Substitutions in a minibinder against a MutS-like N-terminal domain

Target, a DNA mismatch repair protein MutS-like N-terminal domain-containing protein from Strongyloidea: MESADESLLRALRTKAAGTVAIFDKGDYFACYGNDAVLLATEVFMSDVCLKTVTIKGELLQYLTMNNGQYQRTVRELLMFMRYRIELYALEREEWTLKAKVRAFFIWDAPSSRAPSV

Starting binder, 75 residues: QQFATAFESLKSFFKYHKKRQKKKKKTKKQEDLFDALDNFFDNFEERQEQGESAEALEAAFRQFYDIFFEVYLDA

This is the structural model for those sequences.
């Protein structure tokens, strides 16, 4: 049986570049590794929120977000930084992908966009 | 096309957060906005099938996108 920690590390390892993985902890949200550093730097503009955790022997930076911070993060990532978001929730002791949101520039400028006449 | 895929991903994302918010007390404003988003997604699919112009659909989508973030930020 794969542990929650193993599934978390797998999600981080396998995601495509330009994707931020966010983990729904119920009362708060968390990000790990390079995603956490990205959010600290580009969204919160401070490294004070960065903490460290050891998961299966790996040392990872991470941060946590309340609902307000999460909402700000989602808005920044999708509308201004044009990242993709993968949202995970814990089901049966495994982090499961629950939602995936694509970058807004695809929505904002579809390939068949025509000028207004 | 890519626009249709982006629409479906946003719809899926909205439904996750709507379900998540079900356990929490909502303001009347939030409840009305969630209802408006549901109606938008249903109507948008119908308008797409009826062959409305891409320009009209894009304008409608942008308008409801802003409503989505307003509801989200007020949670």
């Amino acid at each position: 049986m794969e542990s929650a920690d193993e599934s978390l590390l797998r999600a981080l390892r396998t995601k495509a570049a330009g994707t931020v993985a966010i983990f729904d902890k119920g009362d708060y949200f968390a990000c790990y590794g390079n995603d956490a550093v990205l959010l600290a730097t580009e969204v919160f503009m401070s490294d004070v929120c960065l903490k460290t955790v050891t998961i299966k022997g790996e040392l990872l930076q991470y941060l946590t977000m309340n609902n307000g911070q999460y909402q700000r993060t989602v808005r920044e990532l999708l509308m201004f930084m044009r990242y993709r978001i993968e949202l995970y929730a814990l089901e049966r002791e495994e982090w499961t992908l629950k939602a995936k949101v694509r970058a807004f520039f695809i929505w904002d400028a579809p390939s068949s966009r025509a000028p207004s006449v | 096309q890519q626009f249709a895929t982006a629409f479906e991903s946003l719809k899926s994302f909205f439904k996750y957060h709507k379900k998540r918010q079900k356990k929490k007390k909502k303001t009347k404003k939030q409840e009305d906005l969630f209802d408006a988003l549901d109606n938008f997604f249903d109507n948008f699919e119908e308008r797409q099938e009826q062959g409305e112009s891409a320009e009209a659909l894009e304008a409608a989508f942008r308008q409801f996108y802003d409503i989505f973030f307003e509801v989200y930020l007020d949670a």

The site on the target comprised a helix bearing Tyr70, Gln71, Val74, Arg75 and Met79, strands bearing Asp24, Phe29, Leu87 and Lys98 to Val101, and a loop beginning at Arg102. The binder faced it with its first and third helices. All structures and changes in binding were computed, and none was tested by experiment. Each candidate was made from, and compared with, the best design so far, called the incumbent.

1. Ala6→Tyr in the first helix and Ala75→Leu at the C-terminus left predicted binding about the same. Neither alanine had held a steady contact. Tyr6 lay against Arg102 and Phe104 in the target's loop, while Leu75 only grazed target Gln71. The added contact brought no evident gain, and the starting design remained the incumbent.

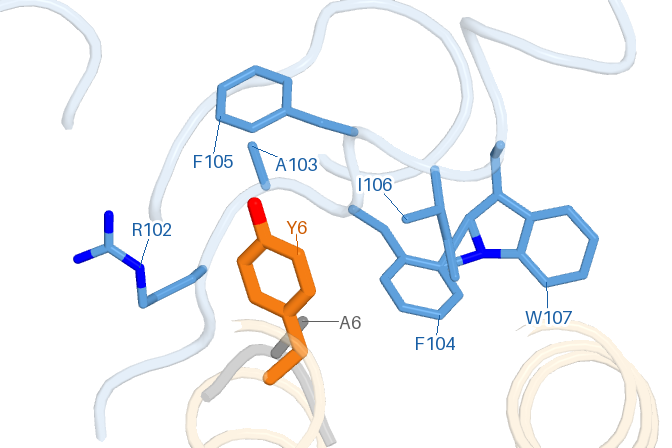
Ala6→Tyr beside target Arg102 to Trp107, with the old side chain gray, the new one orange and target residues blue. The close-ups each come from a single predicted structure, whose polar contacts are dashed; the text goes by what most predictions agree on, which may be fewer bonds.

2. With Arg62→Leu and Leu73→His, both in the third helix, the modelled interaction was essentially unchanged. Arg62 had rested on target Trp107 and hydrogen-bonded to the backbone of Asp108; leucine met Phe104 instead, as did binder Glu58. Position 73 exchanged target Gln71 for Gly68. The new contacts may simply have offset the old, and neither substitution was kept.

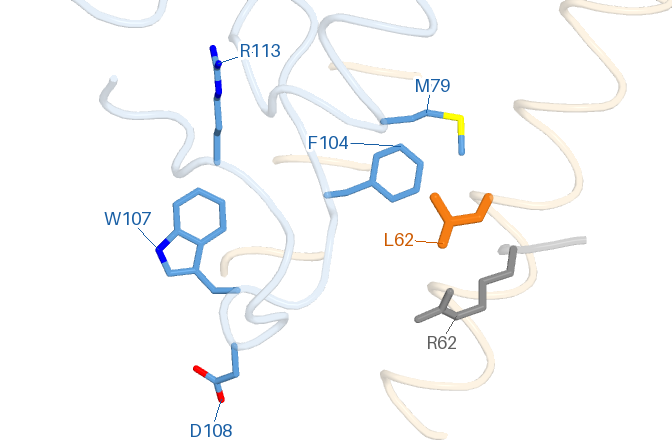
Arg62→Leu with target Phe104, Trp107 and Asp108.

3. Tyr65→Glu, in the third helix, made no appreciable difference to predicted binding. The tyrosine ring had leaned on target Met79, whereas the glutamate only brushed Phe104. The ring therefore seemed dispensable, but the incumbent stayed.

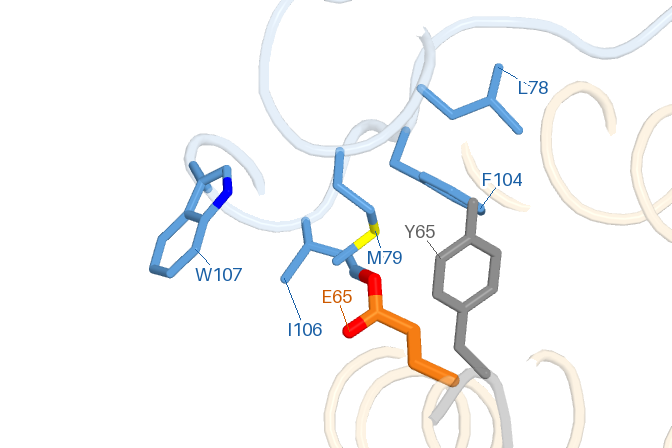
Tyr65→Glu near target Leu78, Met79 and Phe104.

4. A candidate combining Tyr16→Val in the first helix, Lys24→Trp in the following loop and Arg62→Leu was expected to be a weaker binder and was dropped. It could not be placed reliably on the target, so its contacts were unknown. Binder Lys24 had had no steady partner, and Leu62 had been tolerated in candidate 2. Suspicion thus fell on losing Tyr16, which had hydrogen-bonded to target Asp24 and lain against Leu87 and Lys98.

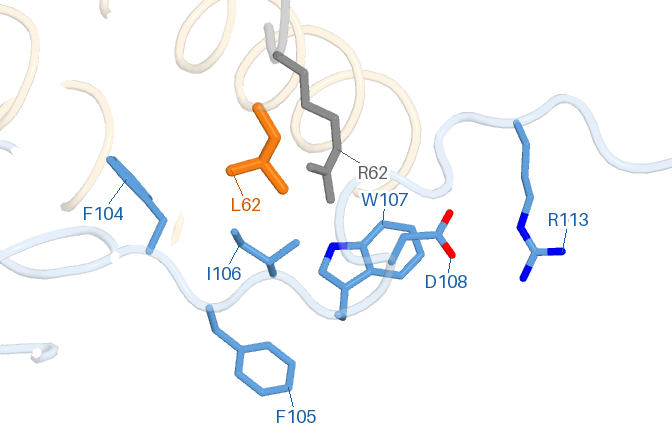
Arg62→Leu alongside target Phe104 to Asp108 and Arg113.

5. Pairing Ser9→Glu in the first helix with Tyr65→Glu strengthened the modelled interaction. Ser9 had only skimmed target Lys100 to Arg102; the longer, negatively charged glutamate lay along Lys100 and formed a salt bridge with Arg102. Glu65 gave up target Met79 and lightly touched Phe105. Since Glu65 alone had been neutral, the gain probably came from Glu9 complementing this basic patch, perhaps with help from Glu65. Both entered the new incumbent.

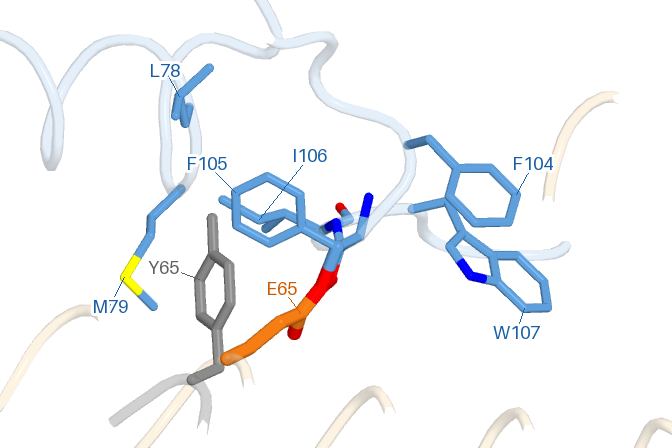
Tyr65→Glu with target Met79, Phe104 and Phe105.

6. Predicted binding was weaker after His17→Phe in the first helix, Lys29→Ile in the second and Tyr72→Phe in the third. Binder His17 and Tyr72 had each hydrogen-bonded to target Tyr70, which phenylalanine side chains cannot do. Phe17 scarcely reached target Gln71, Phe72 stayed against Gln71 and Val74, and position 29 remained out of contact. Binder Glu9 also lost its salt bridge. These polar losses plausibly outweighed some new packing elsewhere, and the set was discarded.

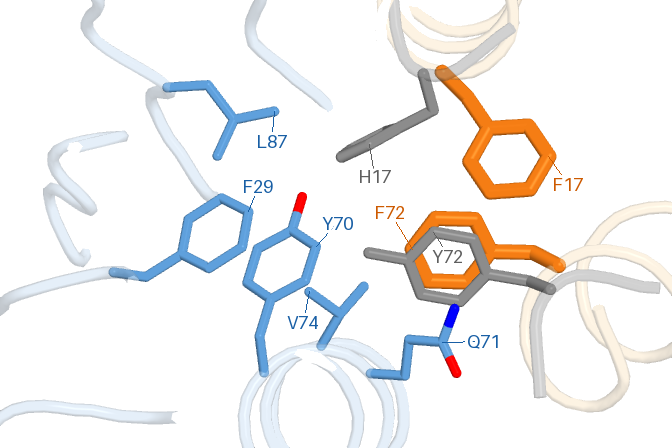
Tyr72→Phe and His17→Phe around target Tyr70, Gln71 and Val74.

7. Ala75→Leu, now alone, gave a candidate expected to bind more strongly, and it became the incumbent. The terminal leucine made just a glancing contact with target Gln71, too little to explain the result. Elsewhere, binder Glu65 gained contact with target Ala103 and a hydrogen bond to the Phe104 backbone. Binder Phe69 traded packing against target Arg75 for a backbone hydrogen bond, and Tyr72 let go of target Tyr70. The benefit may have been an indirect reseating of the third helix.

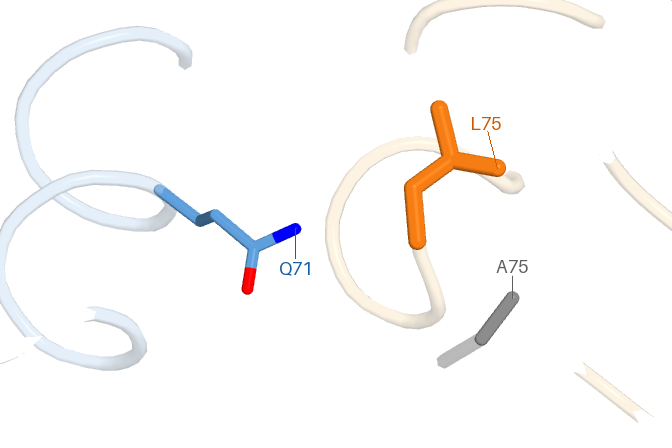
Ala75→Leu next to target Gln71.

8. Tyr16→Asn made predicted binding much weaker and was rejected. The tyrosine had spanned target Leu87, Ala89 and Lys98 while hydrogen-bonding to Asp24; with asparagine, no dependable arrangement of the complex emerged. Asparagine can form hydrogen bonds but lacks the ring's reach and surface. Together with the valine in candidate 4, this suggested that Tyr16 anchored the binder on the target's strands.

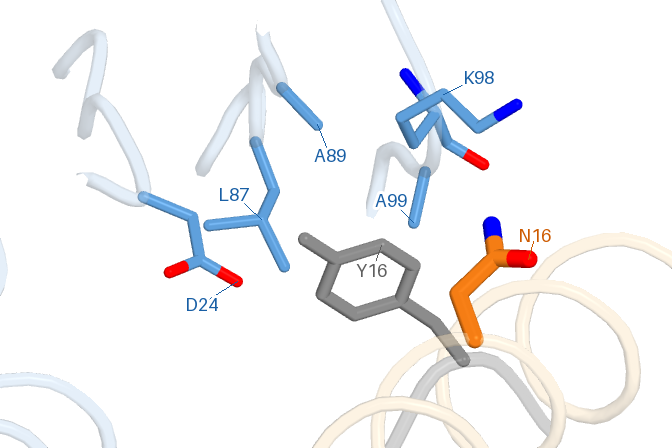
Tyr16→Asn laid onto the earlier design's pose, with target Asp24, Leu87, Ala89 and Lys98.

9. The modelled interaction became far weaker with Gln2→Glu near the N-terminus, Tyr72→Phe and Leu73→Gly. Position 2 moved its faint contact from target Phe104 to Arg102, and Phe72 held Gln71 but lost Val74. Leu73 had covered target Gln71 and Arg75, whereas glycine hardly met Gln71. The binder shifted, and Glu65 lost its hydrogen bond to the Phe104 backbone. Glycine removes packing and tends to loosen helices, making it a likely, though unisolated, cause. The incumbent stood.

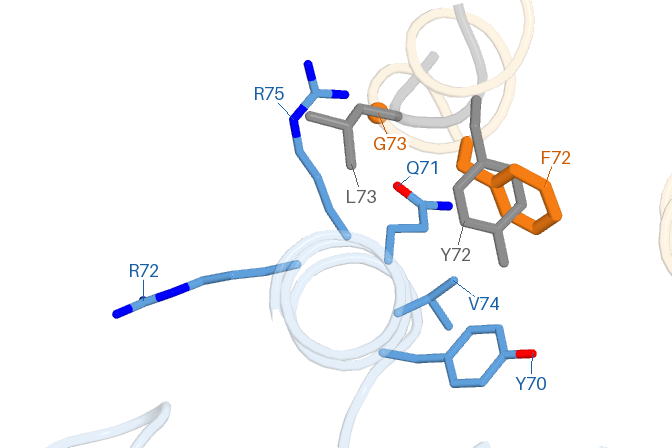
Tyr72→Phe and Leu73→Gly against target Gln71, Val74 and Arg75.

10. With Ala6→Tyr alone, the candidate was expected to be a much weaker binder and was set aside. Ala6 by now sat directly against target Phe104. Tyrosine added Arg102, but binder Glu65 lost target Ala103 and binder Phe69 lost its backbone bond to target Arg75. A ring tolerated in candidate 1 apparently no longer fitted once the loop lay close to the binder.

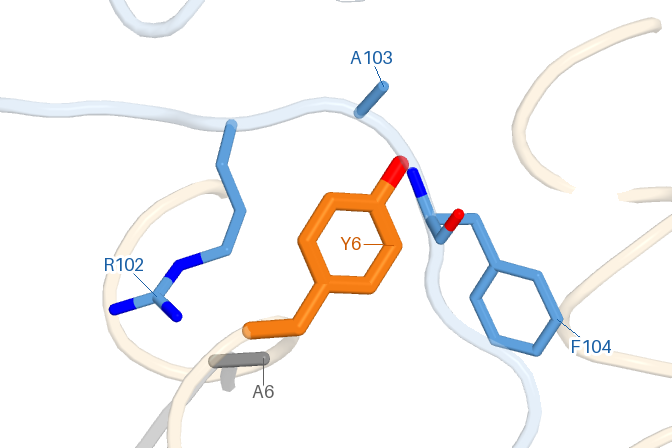
Ala6→Tyr facing target Arg102, Ala103 and Phe104.

11. Gln2→Leu, Glu9→Asp and Glu65→Asp together weakened predicted binding sharply, and none was retained. Leu2 lost the slight touch on target Phe104, while Asp9 still met Lys100. Glu65 had hydrogen-bonded to the backbone of target Phe104 and Phe105; Asp65 merely rested against Phe105. Aspartate keeps the charge but is one carbon shorter, so reach may have been the problem, although three changes were confounded.

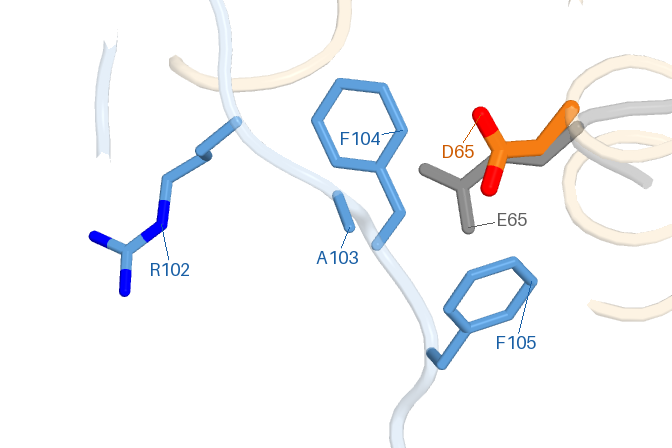
Glu65→Asp beside target Arg102 to Phe105.

12. A far weaker modelled interaction followed Phe3→Val and Glu9→Pro in the first helix, combined with Leu73→Phe. Val3 could not maintain the phenylalanine's contact with target Phe104. Pro9 only skirted target Lys100 and Val101, and proline also interrupts helical hydrogen bonding. Phe73 reached target Val74 in place of Arg75, while binder Tyr72 lost Gln71 and Val74. Any of these could have contributed, and the candidate was dropped.

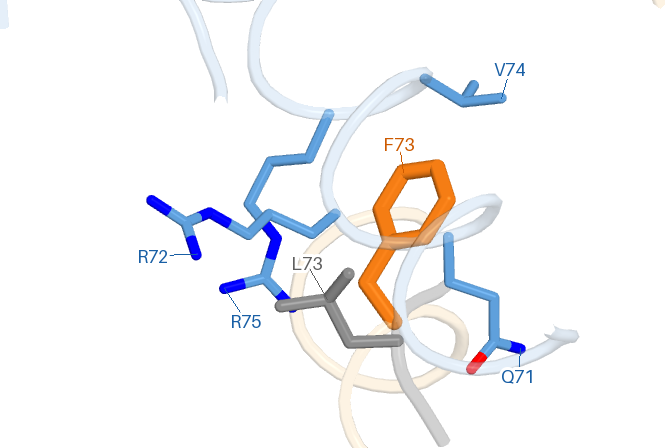
Leu73→Phe among target Gln71, Arg72, Val74 and Arg75.

13. Asp66→Lys, in the third helix, left predicted binding roughly level. Asp66 had lacked a steady partner; lysine reached target Trp107, which binder Glu65 also engaged. Meanwhile binder Tyr72 came away from target Gln71 and Val74. Gains at the loop seemed to be paid for at the target's helix, and Asp66 stayed.

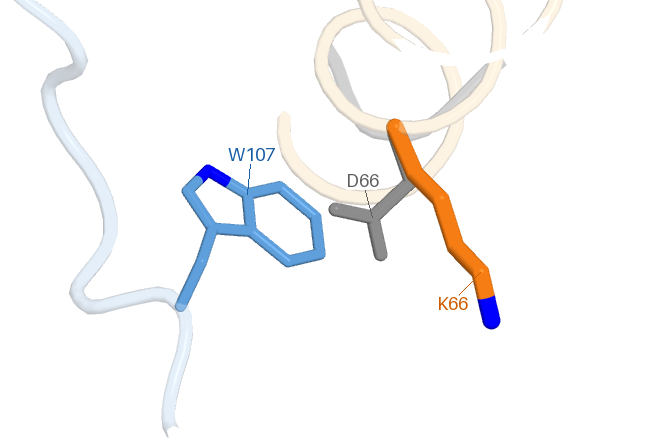
Asp66→Lys near target Trp107.

14. The candidate carrying Arg62→Ile, Phe69→Leu and Tyr72→Phe, all in the third helix, was expected to be a stronger binder. Arg62 had met target Phe105, and isoleucine touched both Phe104 and Phe105. Leu69 kept target Leu78 and Met79 without the backbone bond to Arg75. Phe72 added Tyr70 to its target partners Gln71 and Val74; the hydroxyl it lacked had already stopped bonding to Tyr70. A better nonpolar fit was a reasonable explanation, with no single substitution credited. All three were carried forward.

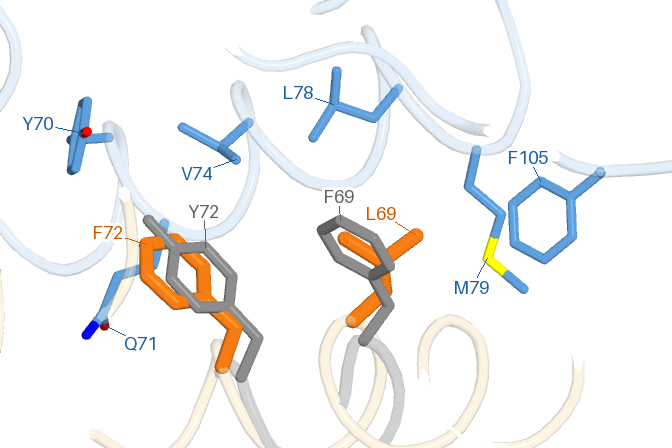
Tyr72→Phe and Phe69→Leu with target Tyr70, Gln71, Val74, Leu78 and Met79.

15. On this new incumbent, Ala6→Tyr made the modelled interaction much weaker. The ring spread across target Arg102, Ala103 and Phe104, where alanine had touched only Phe104. However, binder Ile62 lost target Phe104, binder Phe13 lost Val74, and binder Phe72 lost Tyr70. Local bulk again appeared to disturb packing across the interface, so alanine remained.

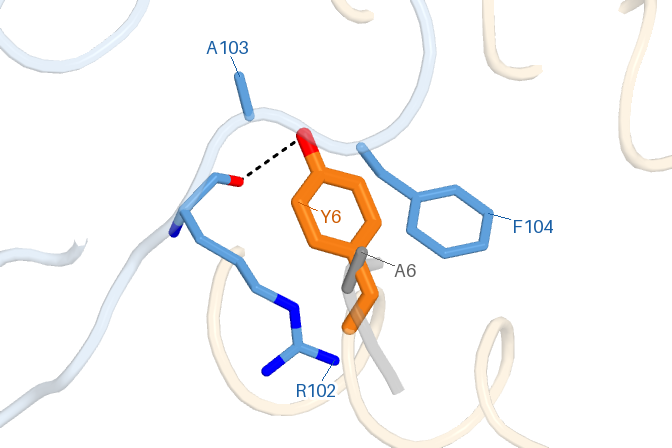
Ala6→Tyr against target Arg102 to Phe104.

16. Predicted binding grew stronger with Gln1→Pro at the N-terminus and Ala54→Asp and Glu70→Asp in the third helix. Positions 1 and 54 had no steady target contact before or after. Glu70 had only grazed target Arg75, whereas Asp70 formed a salt bridge with it. The shorter acid may have placed its charge better, though indirect effects of the other two could not be excluded. This candidate became the incumbent.

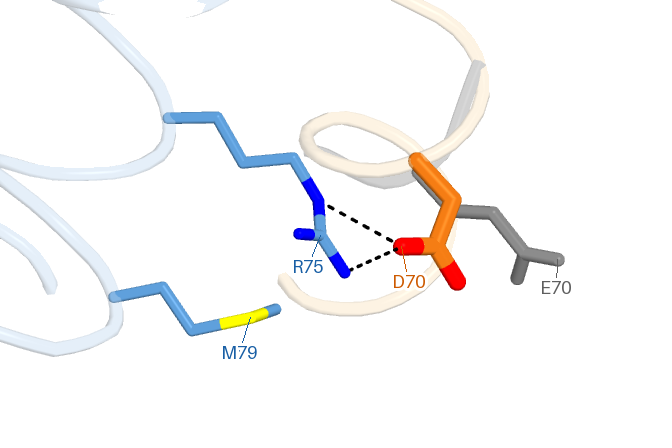
Glu70→Asp with target Arg75 and Met79.

17. Thr5→Glu in the first helix, together with Ala6→Tyr and Asp66→Lys, produced what was expected to be a far weaker binder. Previously unengaged, position 5 formed a salt bridge with target Arg102, and binder Glu9 switched its bridge from target Arg84 to Arg102. Tyr6 again covered target Arg102 to Phe104. Lys66 reached target Phe105 and Trp107, where aspartate had brushed Met79, while binder Leu69 lost target Leu78. The new charge pairs apparently could not offset the rearrangement, and nothing was kept.

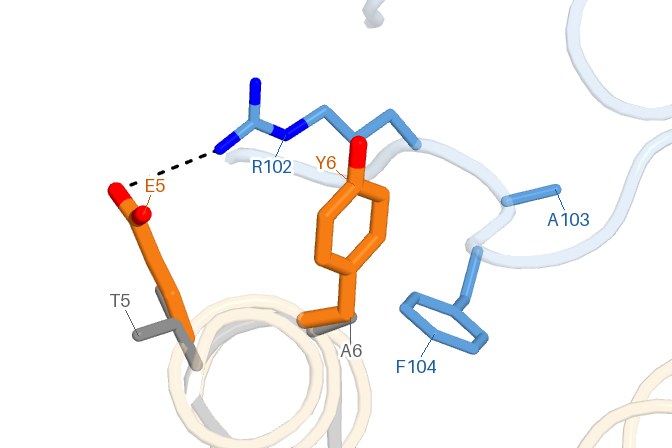
Ala6→Tyr and Thr5→Glu beside target Arg102, Ala103 and Phe104.

18. With just Ala6→Tyr and Asp66→Lys, predicted binding was weaker, though less severely so. Tyr6 extended from target Phe104 onto Arg102 and Ala103, and Lys66 left Met79 for Phe105. These contacts did not explain the decline, but earlier single substitutions pointed to the tyrosine more than the lysine. The incumbent was retained.

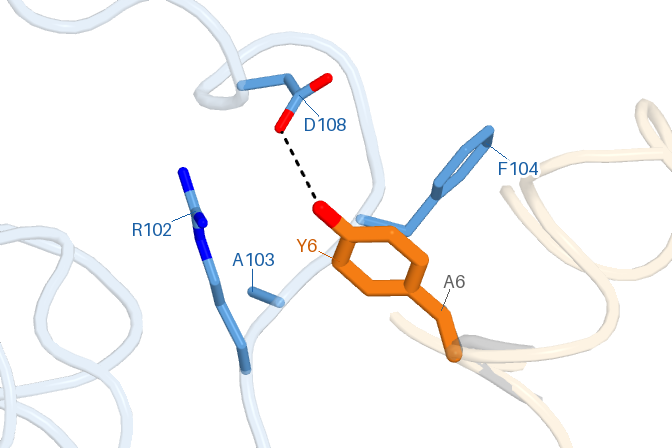
Ala6→Tyr with target Arg102 to Phe104 and Asp108.

The best design overall was candidate 16, with a confidently modelled interface and far stronger predicted binding than the start. It carried Gln1→Pro, Ser9→Glu, Ala54→Asp, Arg62→Ile, Tyr65→Glu, Phe69→Leu, Glu70→Asp, Tyr72→Phe and Ala75→Leu.

Final sequence: PQFATAFEELKSFFKYHKKRQKKKKKTKKQEDLFDALDNFFDNFEERQEQGESDEALEAAFIQFEDIFLDVFLDL

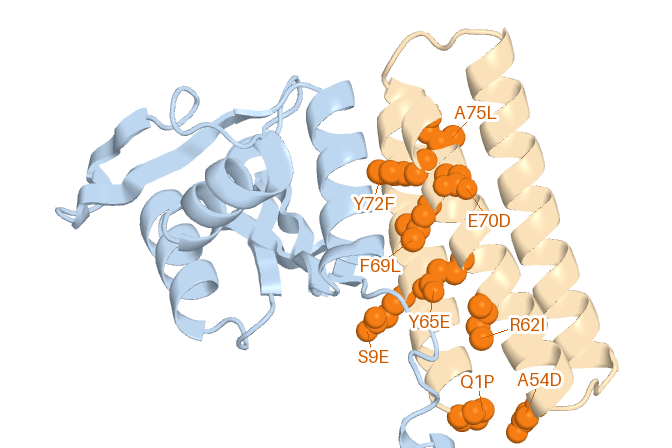
The whole final complex, with the target pale blue, the binder pale orange and side chains that differ from the start as orange spheres.

On the binder's first helix, the predictions favored Tyr16, with its ring on target Leu87, Ala89 and Lys98 and a hydrogen bond to Asp24. Nonpolar Phe13 against target Val74, Leu87 and Val101, His17 bonded to Tyr70, and Arg20 paired with Asp24 persisted from the start, though none was tested singly. Glutamate suited position 9, near target Arg84 and Lys100.

At the target's loop, the predictions favored surrounding Phe104 with binder Phe3, a small Ala6, Phe61 and Ile62, while Glu65 reached the loop's backbone. Along the target's helix they favored nonpolar Leu69, Phe72 and Leu73, with Asp70 opposite target Arg75 and leucine at the binder's C-terminus. They argued most directly against a smaller side chain at binder position 16 and against tyrosine at position 6 once the loop fitted closely. On evidence from combined changes only, they also disfavored proline at 9, phenylalanine at 17, aspartate at 65, and glycine or phenylalanine at 73.